Nanobody substitutions against an SCP-2 sterol transfer family protein

The surface this nanobody covers, on an SCP-2 sterol transfer family protein from Alphaproteobacteria, is a helical face bordered by a loop and a strand. It mixes exposed hydrocarbon with scattered charges. All structures and binding effects here come from computation, not measurement.

Target sequence: MKELRCILFTDLEVLAAILDRRRKLNEPLPDGQVTGLRLEMSQGTRCTLLIDGGKHSLTIPEAELQAALLAHCMTKKVPLPAEADKSVYLIRGRATLMMTMNFNKSARLVSMVEERADSLPH

Starting nanobody: DVQLVESGGGLVQAGGSLRLSCAASGFTGIIYRSYWGRQAPGKGREWVSDIDAEDGDTYYASSVKGRFTISRDNAKNTLYLQMNNLKPEDTALYYCYKSIDQGGPAMLVWGQGTQVTVSS

The predicted pose of the binder on its target:
Amino acid sequence: MKELRCILFTDLEVLAAILDRRRKLNEPLPDGQVTGLRLEMSQGTRCTLLIDGGKHSLTIPEAELQAALLAHCMTKKVPLPAEADKSVYLIRGRATLMMTMNFNKSARLVSMVEERADSLPH
Amino acid sequence: DVQLVESGGGLVQAGGSLRLSCAASGFTGIIYRSYWGRQAPGKGREWVSDIDAEDGDTYYASSVKGRFTISRDNAKNTLYLQMNNLKPEDTALYYCYKSIDQGGPAMLVWGQGTQVTVSS
Repeated sequence: MKELRCILFTDLEVLAAILDRRRKLNEPLPDGQVTGLRLEMSQGTRCTLLIDGGKHSLTIPEAELQAALLAHCMTKKVPLPAEADKSVYLIRGRATLMMTMNFNKSARLVSMVEERADSLPH
Repeated sequence: DVQLVESGGGLVQAGGSLRLSCAASGFTGIIYRSYWGRQAPGKGREWVSDIDAEDGDTYYASSVKGRFTISRDNAKNTLYLQMNNLKPEDTALYYCYKSIDQGGPAMLVWGQGTQVTVSS
């Protein structure tokens, strides 16, 4: 038995998530005006910020993007099951946090001993 | 074109107060988030505070929490930073920036800044 939850982000939410994480980690902010955001799935899901009309760019690799989106969810108090597998995809051009919980291997053993408190039906 | 113009900076004694304003013009879309940052001479940009346009939640850097208050007046399209109990360490160029959507790509737009100088 599996549960799949998808959280879709607007480009503005993606940008805010990246900025929030960088400030928390004392990472550099974009040097110049962000004038666009491009999402790509060529080698993992990554985000490129277009700076000053495309004169420069800042590439946000998948690991940073995923961490930023997760942190944004925590700030917005969106539930994040600790045992879920988490990944980032593009769905219709939007960054999407996909969470998968697999109950098949663990659920029978846990129910025979004790029930896990963090299981989410929905 | 969207333009952000800061005002209200100046010279102030330590322990004093200033209120900064950031007026947005040429804007016809959605503001997602509004930010205050600062840059001391010879240093990188530092985030100070921000306000979420949807729920009004506010956030502060630990160095200014309890002394600075971010607010907005949506009718005037103006962002504010009330700065109290100013310290010499607060001396910097203060600037606003906003994440916006005007029906095109997502944008992060910066103001030019207003100088704040705190003397001991």

Numbering runs sequentially along each chain. The binder's CDR1 lies against the target helix spanning D11 to R23, CDR2 reaches the target's T75 and K76, and CDR3 follows its strand from V34 to G36. Each round modifies the baseline, the best design so far.

We begin with D to Y at position 50 and L to W at position 108, and with both in place, predicted binding is far worse. Binder D50 sits near the like-charged target D20, while binder L108 rests against target L19 and V34. The variant has no reliable pose. Tryptophan may be too bulky, but the two effects cannot be separated.

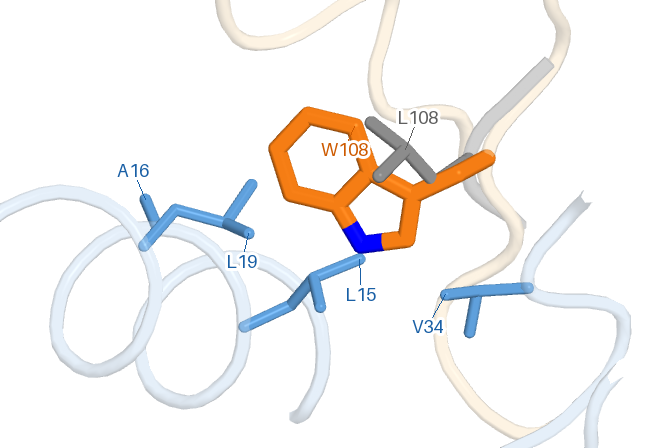
L to W at position 108, overlaid on the baseline pose near target L19 and V34, with the old side chain gray, the new one orange and target residues blue. Dashes in these pictures mark polar contacts in a single prediction; the text counts only contacts that most of the models share.

Next come Y to D at position 32 and A to S at position 106, which our model estimates greatly diminish binding. Binder Y32 covers target L12, E13 and A16, and binder A106 meets target D11 and L12. No dependable placement emerges, perhaps because both substitutions add polarity around that leucine.

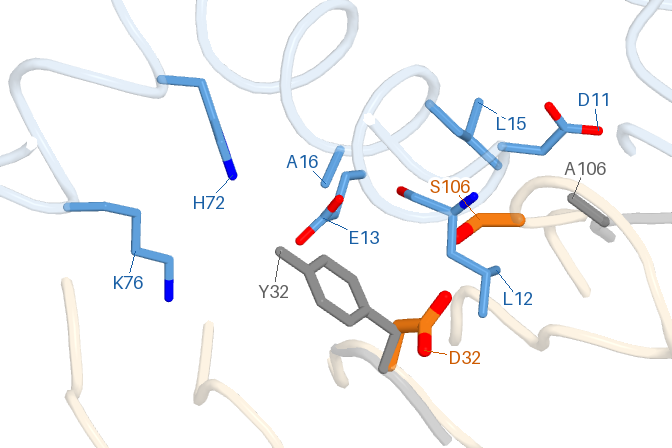
Y to D at position 32 and A to S at position 106, overlaid near target D11, L12 and E13.

Y to F at position 32 is expected to lower affinity. It removes the hydroxyl that hydrogen-bonds to target H72, a plausible cost, although the new pose is too uncertain to confirm it.

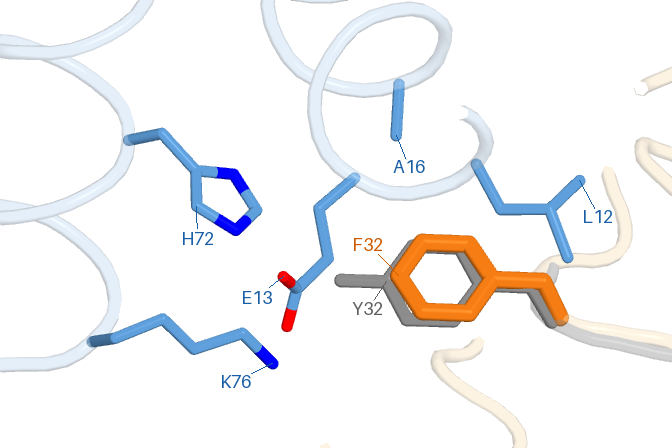
Y to F at position 32, beside target L12, E13 and H72.

The variant with D to Y at position 50 and A to S at position 106 is one to drop, with far weaker predicted binding. Its placement is unresolved. Serine may suit target L12 less well than alanine, or tyrosine may crowd target D20.

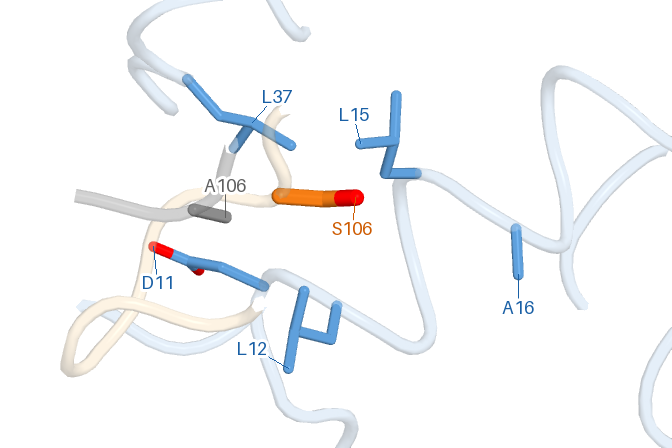
A to S at position 106, overlaid near target D11 and L12.

As for R to G at position 33, the modelled binding is much looser. Binder R33 forms a salt bridge with target D20. Glycine has no side chain to offer the acid, which may be why no clear pose remains.

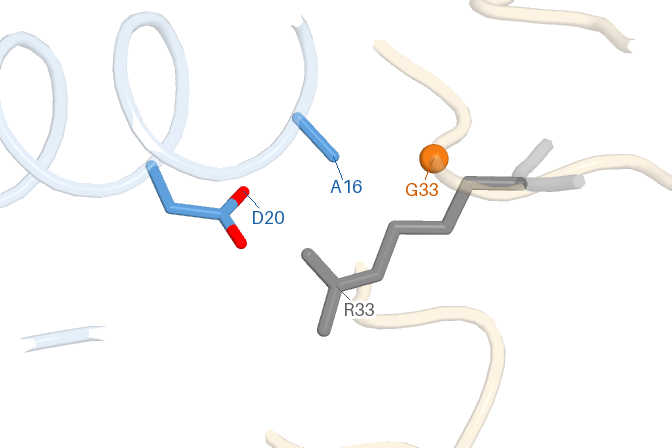
R to G at position 33, beside target A16 and D20.

With R to K at position 33, the target is predicted to be better engaged. Lysine keeps the salt bridge to target D20 and adds packing against A16, suggesting that a slimmer cation fits more comfortably. K33 joins the baseline.

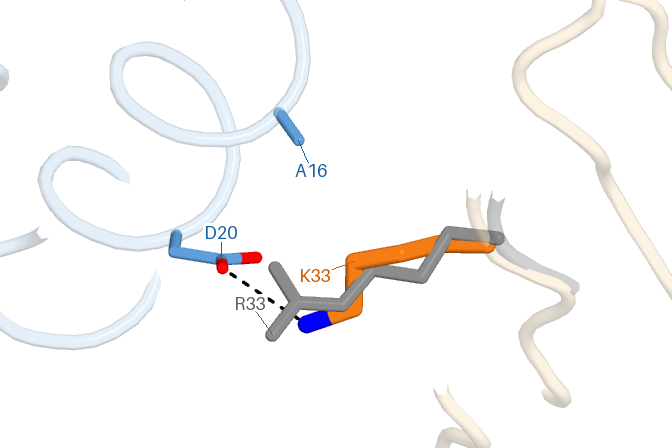
R to K at position 33, beside target A16 and D20.

For D to R at position 55 with M to F at position 107, our model estimates a large loss of binding. Binder D55 pairs with target K76, and binder M107 lies on target T35. Arginine would turn attraction into repulsion, though without a trustworthy pose the phenylalanine cannot be excused.

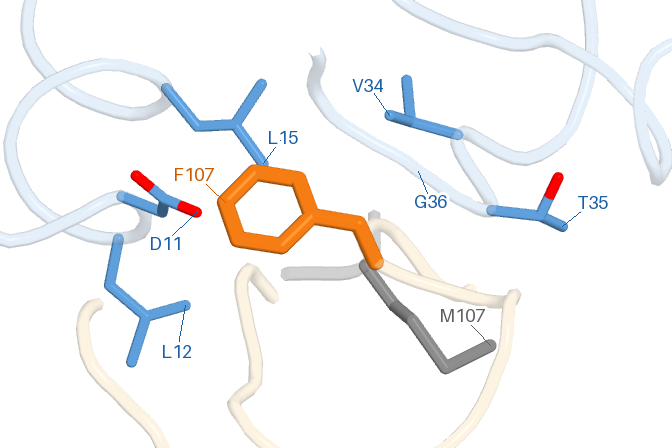
M to F at position 107, overlaid near target V34, T35 and G36.

Y to V at position 97 is expected to lower affinity sharply. The tyrosine only grazes target L29, and the variant cannot be placed reliably, so the contacts do not explain this loss.

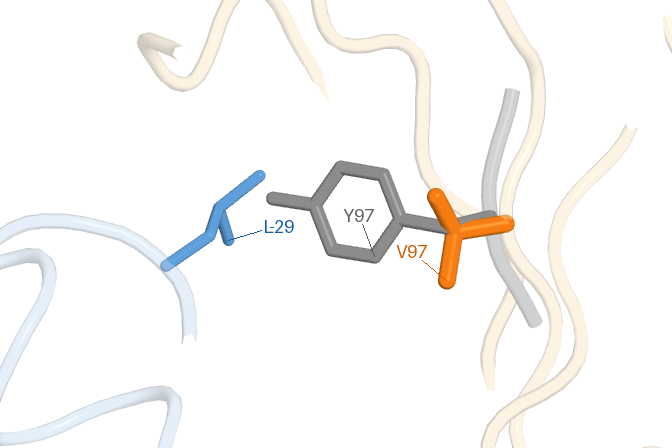
Y to V at position 97, beside target L29.

The variant with I to G at position 100 is a keeper, predicted to bind better, and becomes the baseline. Either residue only brushes target L12. Elsewhere, binder A106 regains a backbone hydrogen bond to target G36, present at the start. The binder also loses Y32's bond to target H72, K33's packing on target A16 and D101's on target L12. Glycine may let CDR3 settle differently, but these exchanges do not clearly explain the gain.

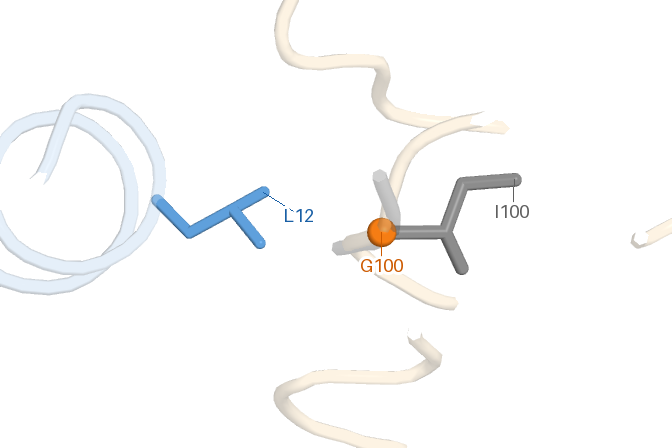
I to G at position 100, beside target L12.

Turning to L to F at position 108, computed binding is far looser. The leucine fits against target L19 and V34 while its backbone hydrogen-bonds to V34. The variant finds no convincing pose, and a rigid ring may not fit that arrangement.

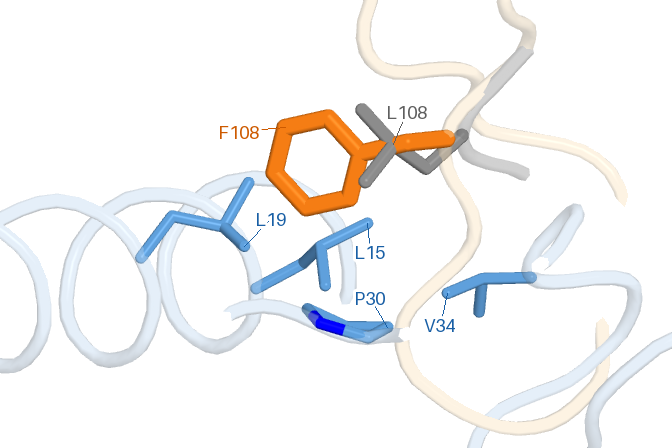
L to F at position 108, overlaid near target L19, P30 and V34.

With K to Y at position 33, predicted engagement is far worse. Tyrosine cannot replace the salt bridge to target D20, and the pose becomes uncertain. Taken with glycine, this suggests that the position needs positive charge more than bulk.

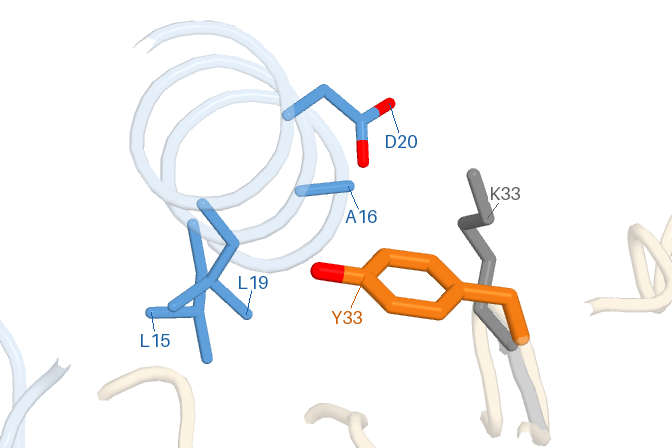
K to Y at position 33, overlaid near target A16 and D20.

Our model estimates that Y to E at position 35 greatly diminishes binding. The tyrosine lightly touches target A16, L19 and D20. No firm pose is available, but glutamate would probably be repelled by both target D20 and the binder's own D50.

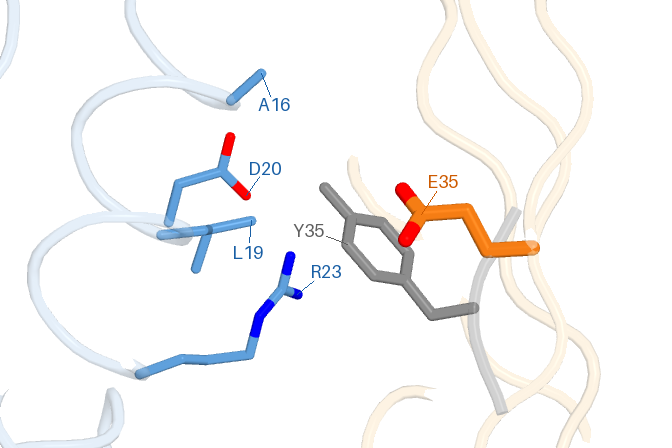
Y to E at position 35, beside target L19, D20 and R23.

D to G at position 50 with S to T at position 99 is expected to cut affinity steeply. Removing an acid near target D20 looks helpful, and binder S99 only skims target L12 and L15. The old contacts thus offer little explanation, and the new ones are undetermined.

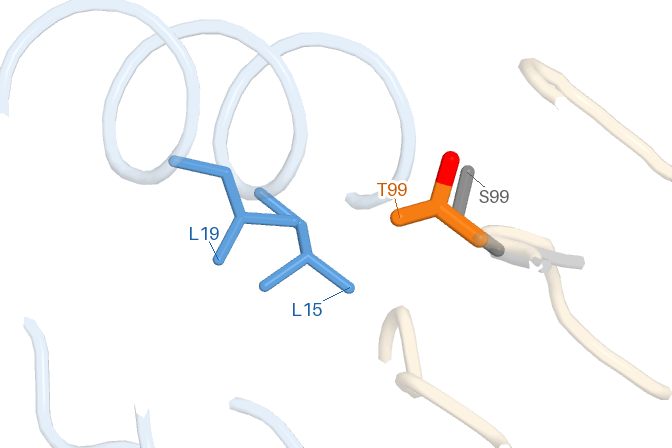
S to T at position 99, overlaid near target L15 and L19.

The variant with D to Y at position 101 and A to L at position 106 is discarded, its predicted binding far worse. Binder D101 hardly reaches target L12, whereas binder A106 sits against target D11 and L12 and bonds to G36. Leucine may overfill that space, though the pose is unsettled and tyrosine could contribute.

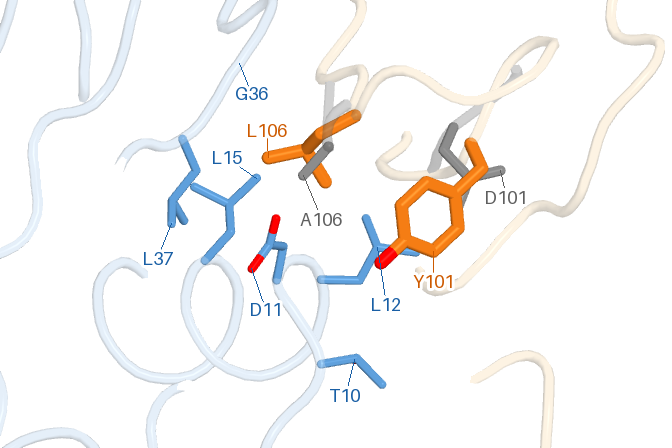
D to Y at position 101 and A to L at position 106, beside target D11, L12 and G36.

As for I to V at position 30 with S to L at position 99, modelled binding is far tighter, and both enter the baseline. Valine keeps isoleucine's contact with target L12. Leucine packs against target L15, A16 and L19, where serine made only glancing contact with the helix. Binder Y35 also gains a hydrogen bond to target D20, and binder L108 reaches target P30. Burying the hydrophobic patch is the likeliest reason, although neither substitution is tested alone.

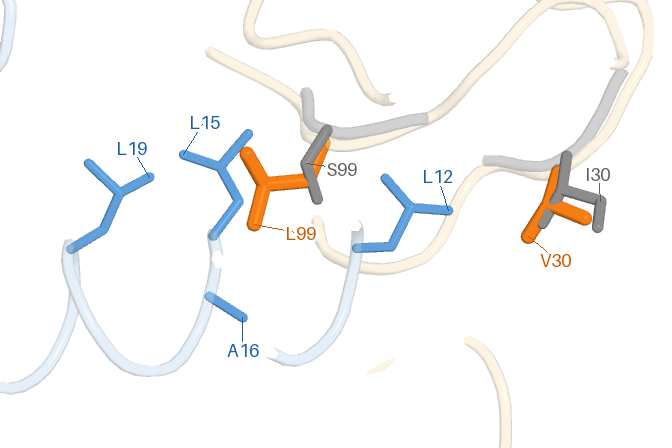
I to V at position 30 and S to L at position 99, beside target L12, L15, A16 and L19.

With D to L at position 101 and A to P at position 106, the target is predicted to be far less well engaged. The new leucine rests on target L12, and proline keeps alanine's packing partners. However, binder L99 trades target L19 for L12, binder V30 leaves target L12, and binder W110 loses a backbone hydrogen bond to target Q33. The local contact seems to come at the price of displacing other residues.

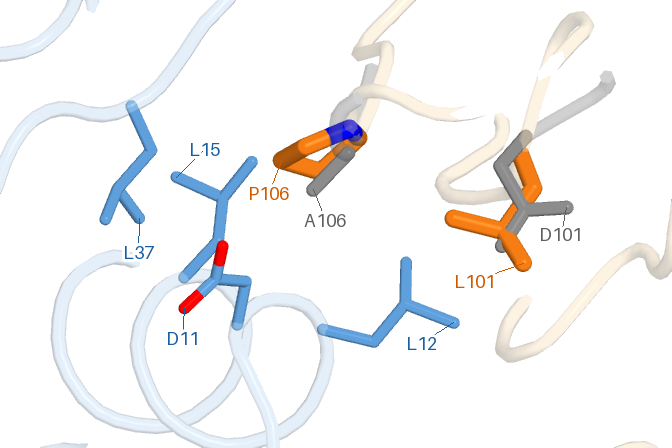
D to L at position 101 and A to P at position 106, beside target D11 and L12.

For L to K at position 99 with L to D at position 108, our model estimates much weaker binding. Together these leucines cover target L15, A16, L19, P30 and V34. Burying charges there would be costly, which probably explains the lack of a credible pose.

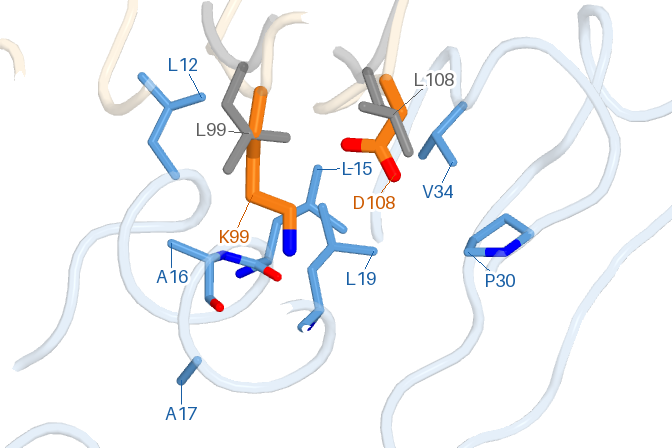
L to K at position 99 and L to D at position 108, overlaid near target L15, L19 and V34.

E to F at position 54 is expected to leave affinity about the same. Neither side chain makes lasting contact with the target, and the baseline keeps its glutamate.

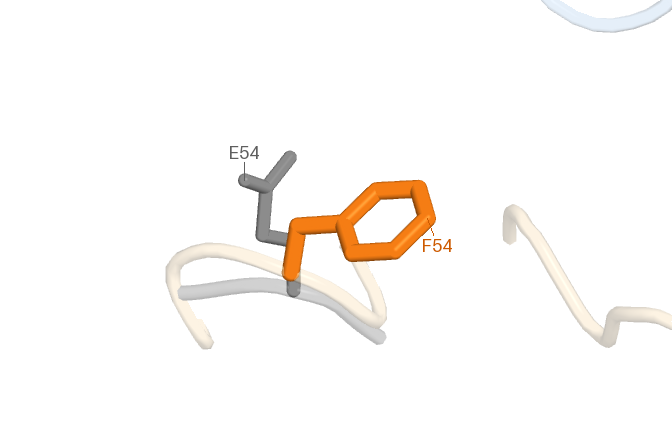
E to F at position 54, with no target residue close enough to draw.

The best design carries V30, K33, L99 and G100, and is predicted to bind far better than the start, with a confidently modelled interface.

Final nanobody: DVQLVESGGGLVQAGGSLRLSCAASGFTGVIYKSYWGRQAPGKGREWVSDIDAEDGDTYYASSVKGRFTISRDNAKNTLYLQMNNLKPEDTALYYCYKLGDQGGPAMLVWGQGTQVTVSS

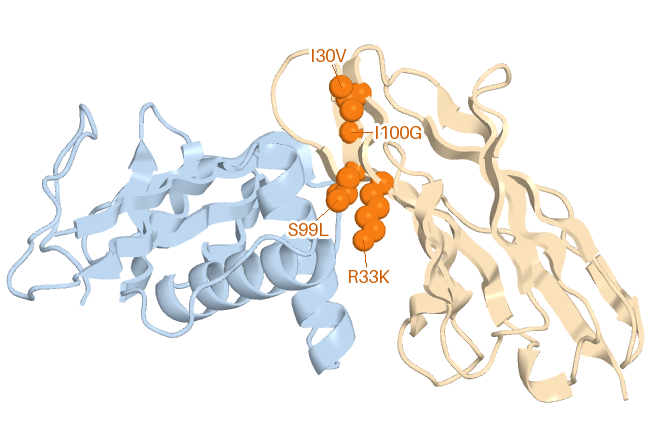
The final complex, with the target pale blue, the binder pale orange and side chains that differ from the start as orange spheres.

The predictions favor an aliphatic core, with binder leucines at 99 and 108 covering target L15, A16, L19, P30 and V34, and a backbone hydrogen bond to the target strand. Beside it, target D20 is best served by lysine at binder position 33, supported by tyrosine at 35. Around the rim, the favored binder puts V30, Y32 and a small A106 on target L12, D52 against target K76, W47 on target R23 and W110 along the target loop, with glycine preferred to isoleucine at 100.

They argue against an uncharged residue at binder position 33, an acid at 35, an aromatic ring at 108, phenylalanine at 32 and valine at 97. From paired substitutions only, they also caution against charges in the leucine core, replacing D50 or A106, and reversing the charge at 55.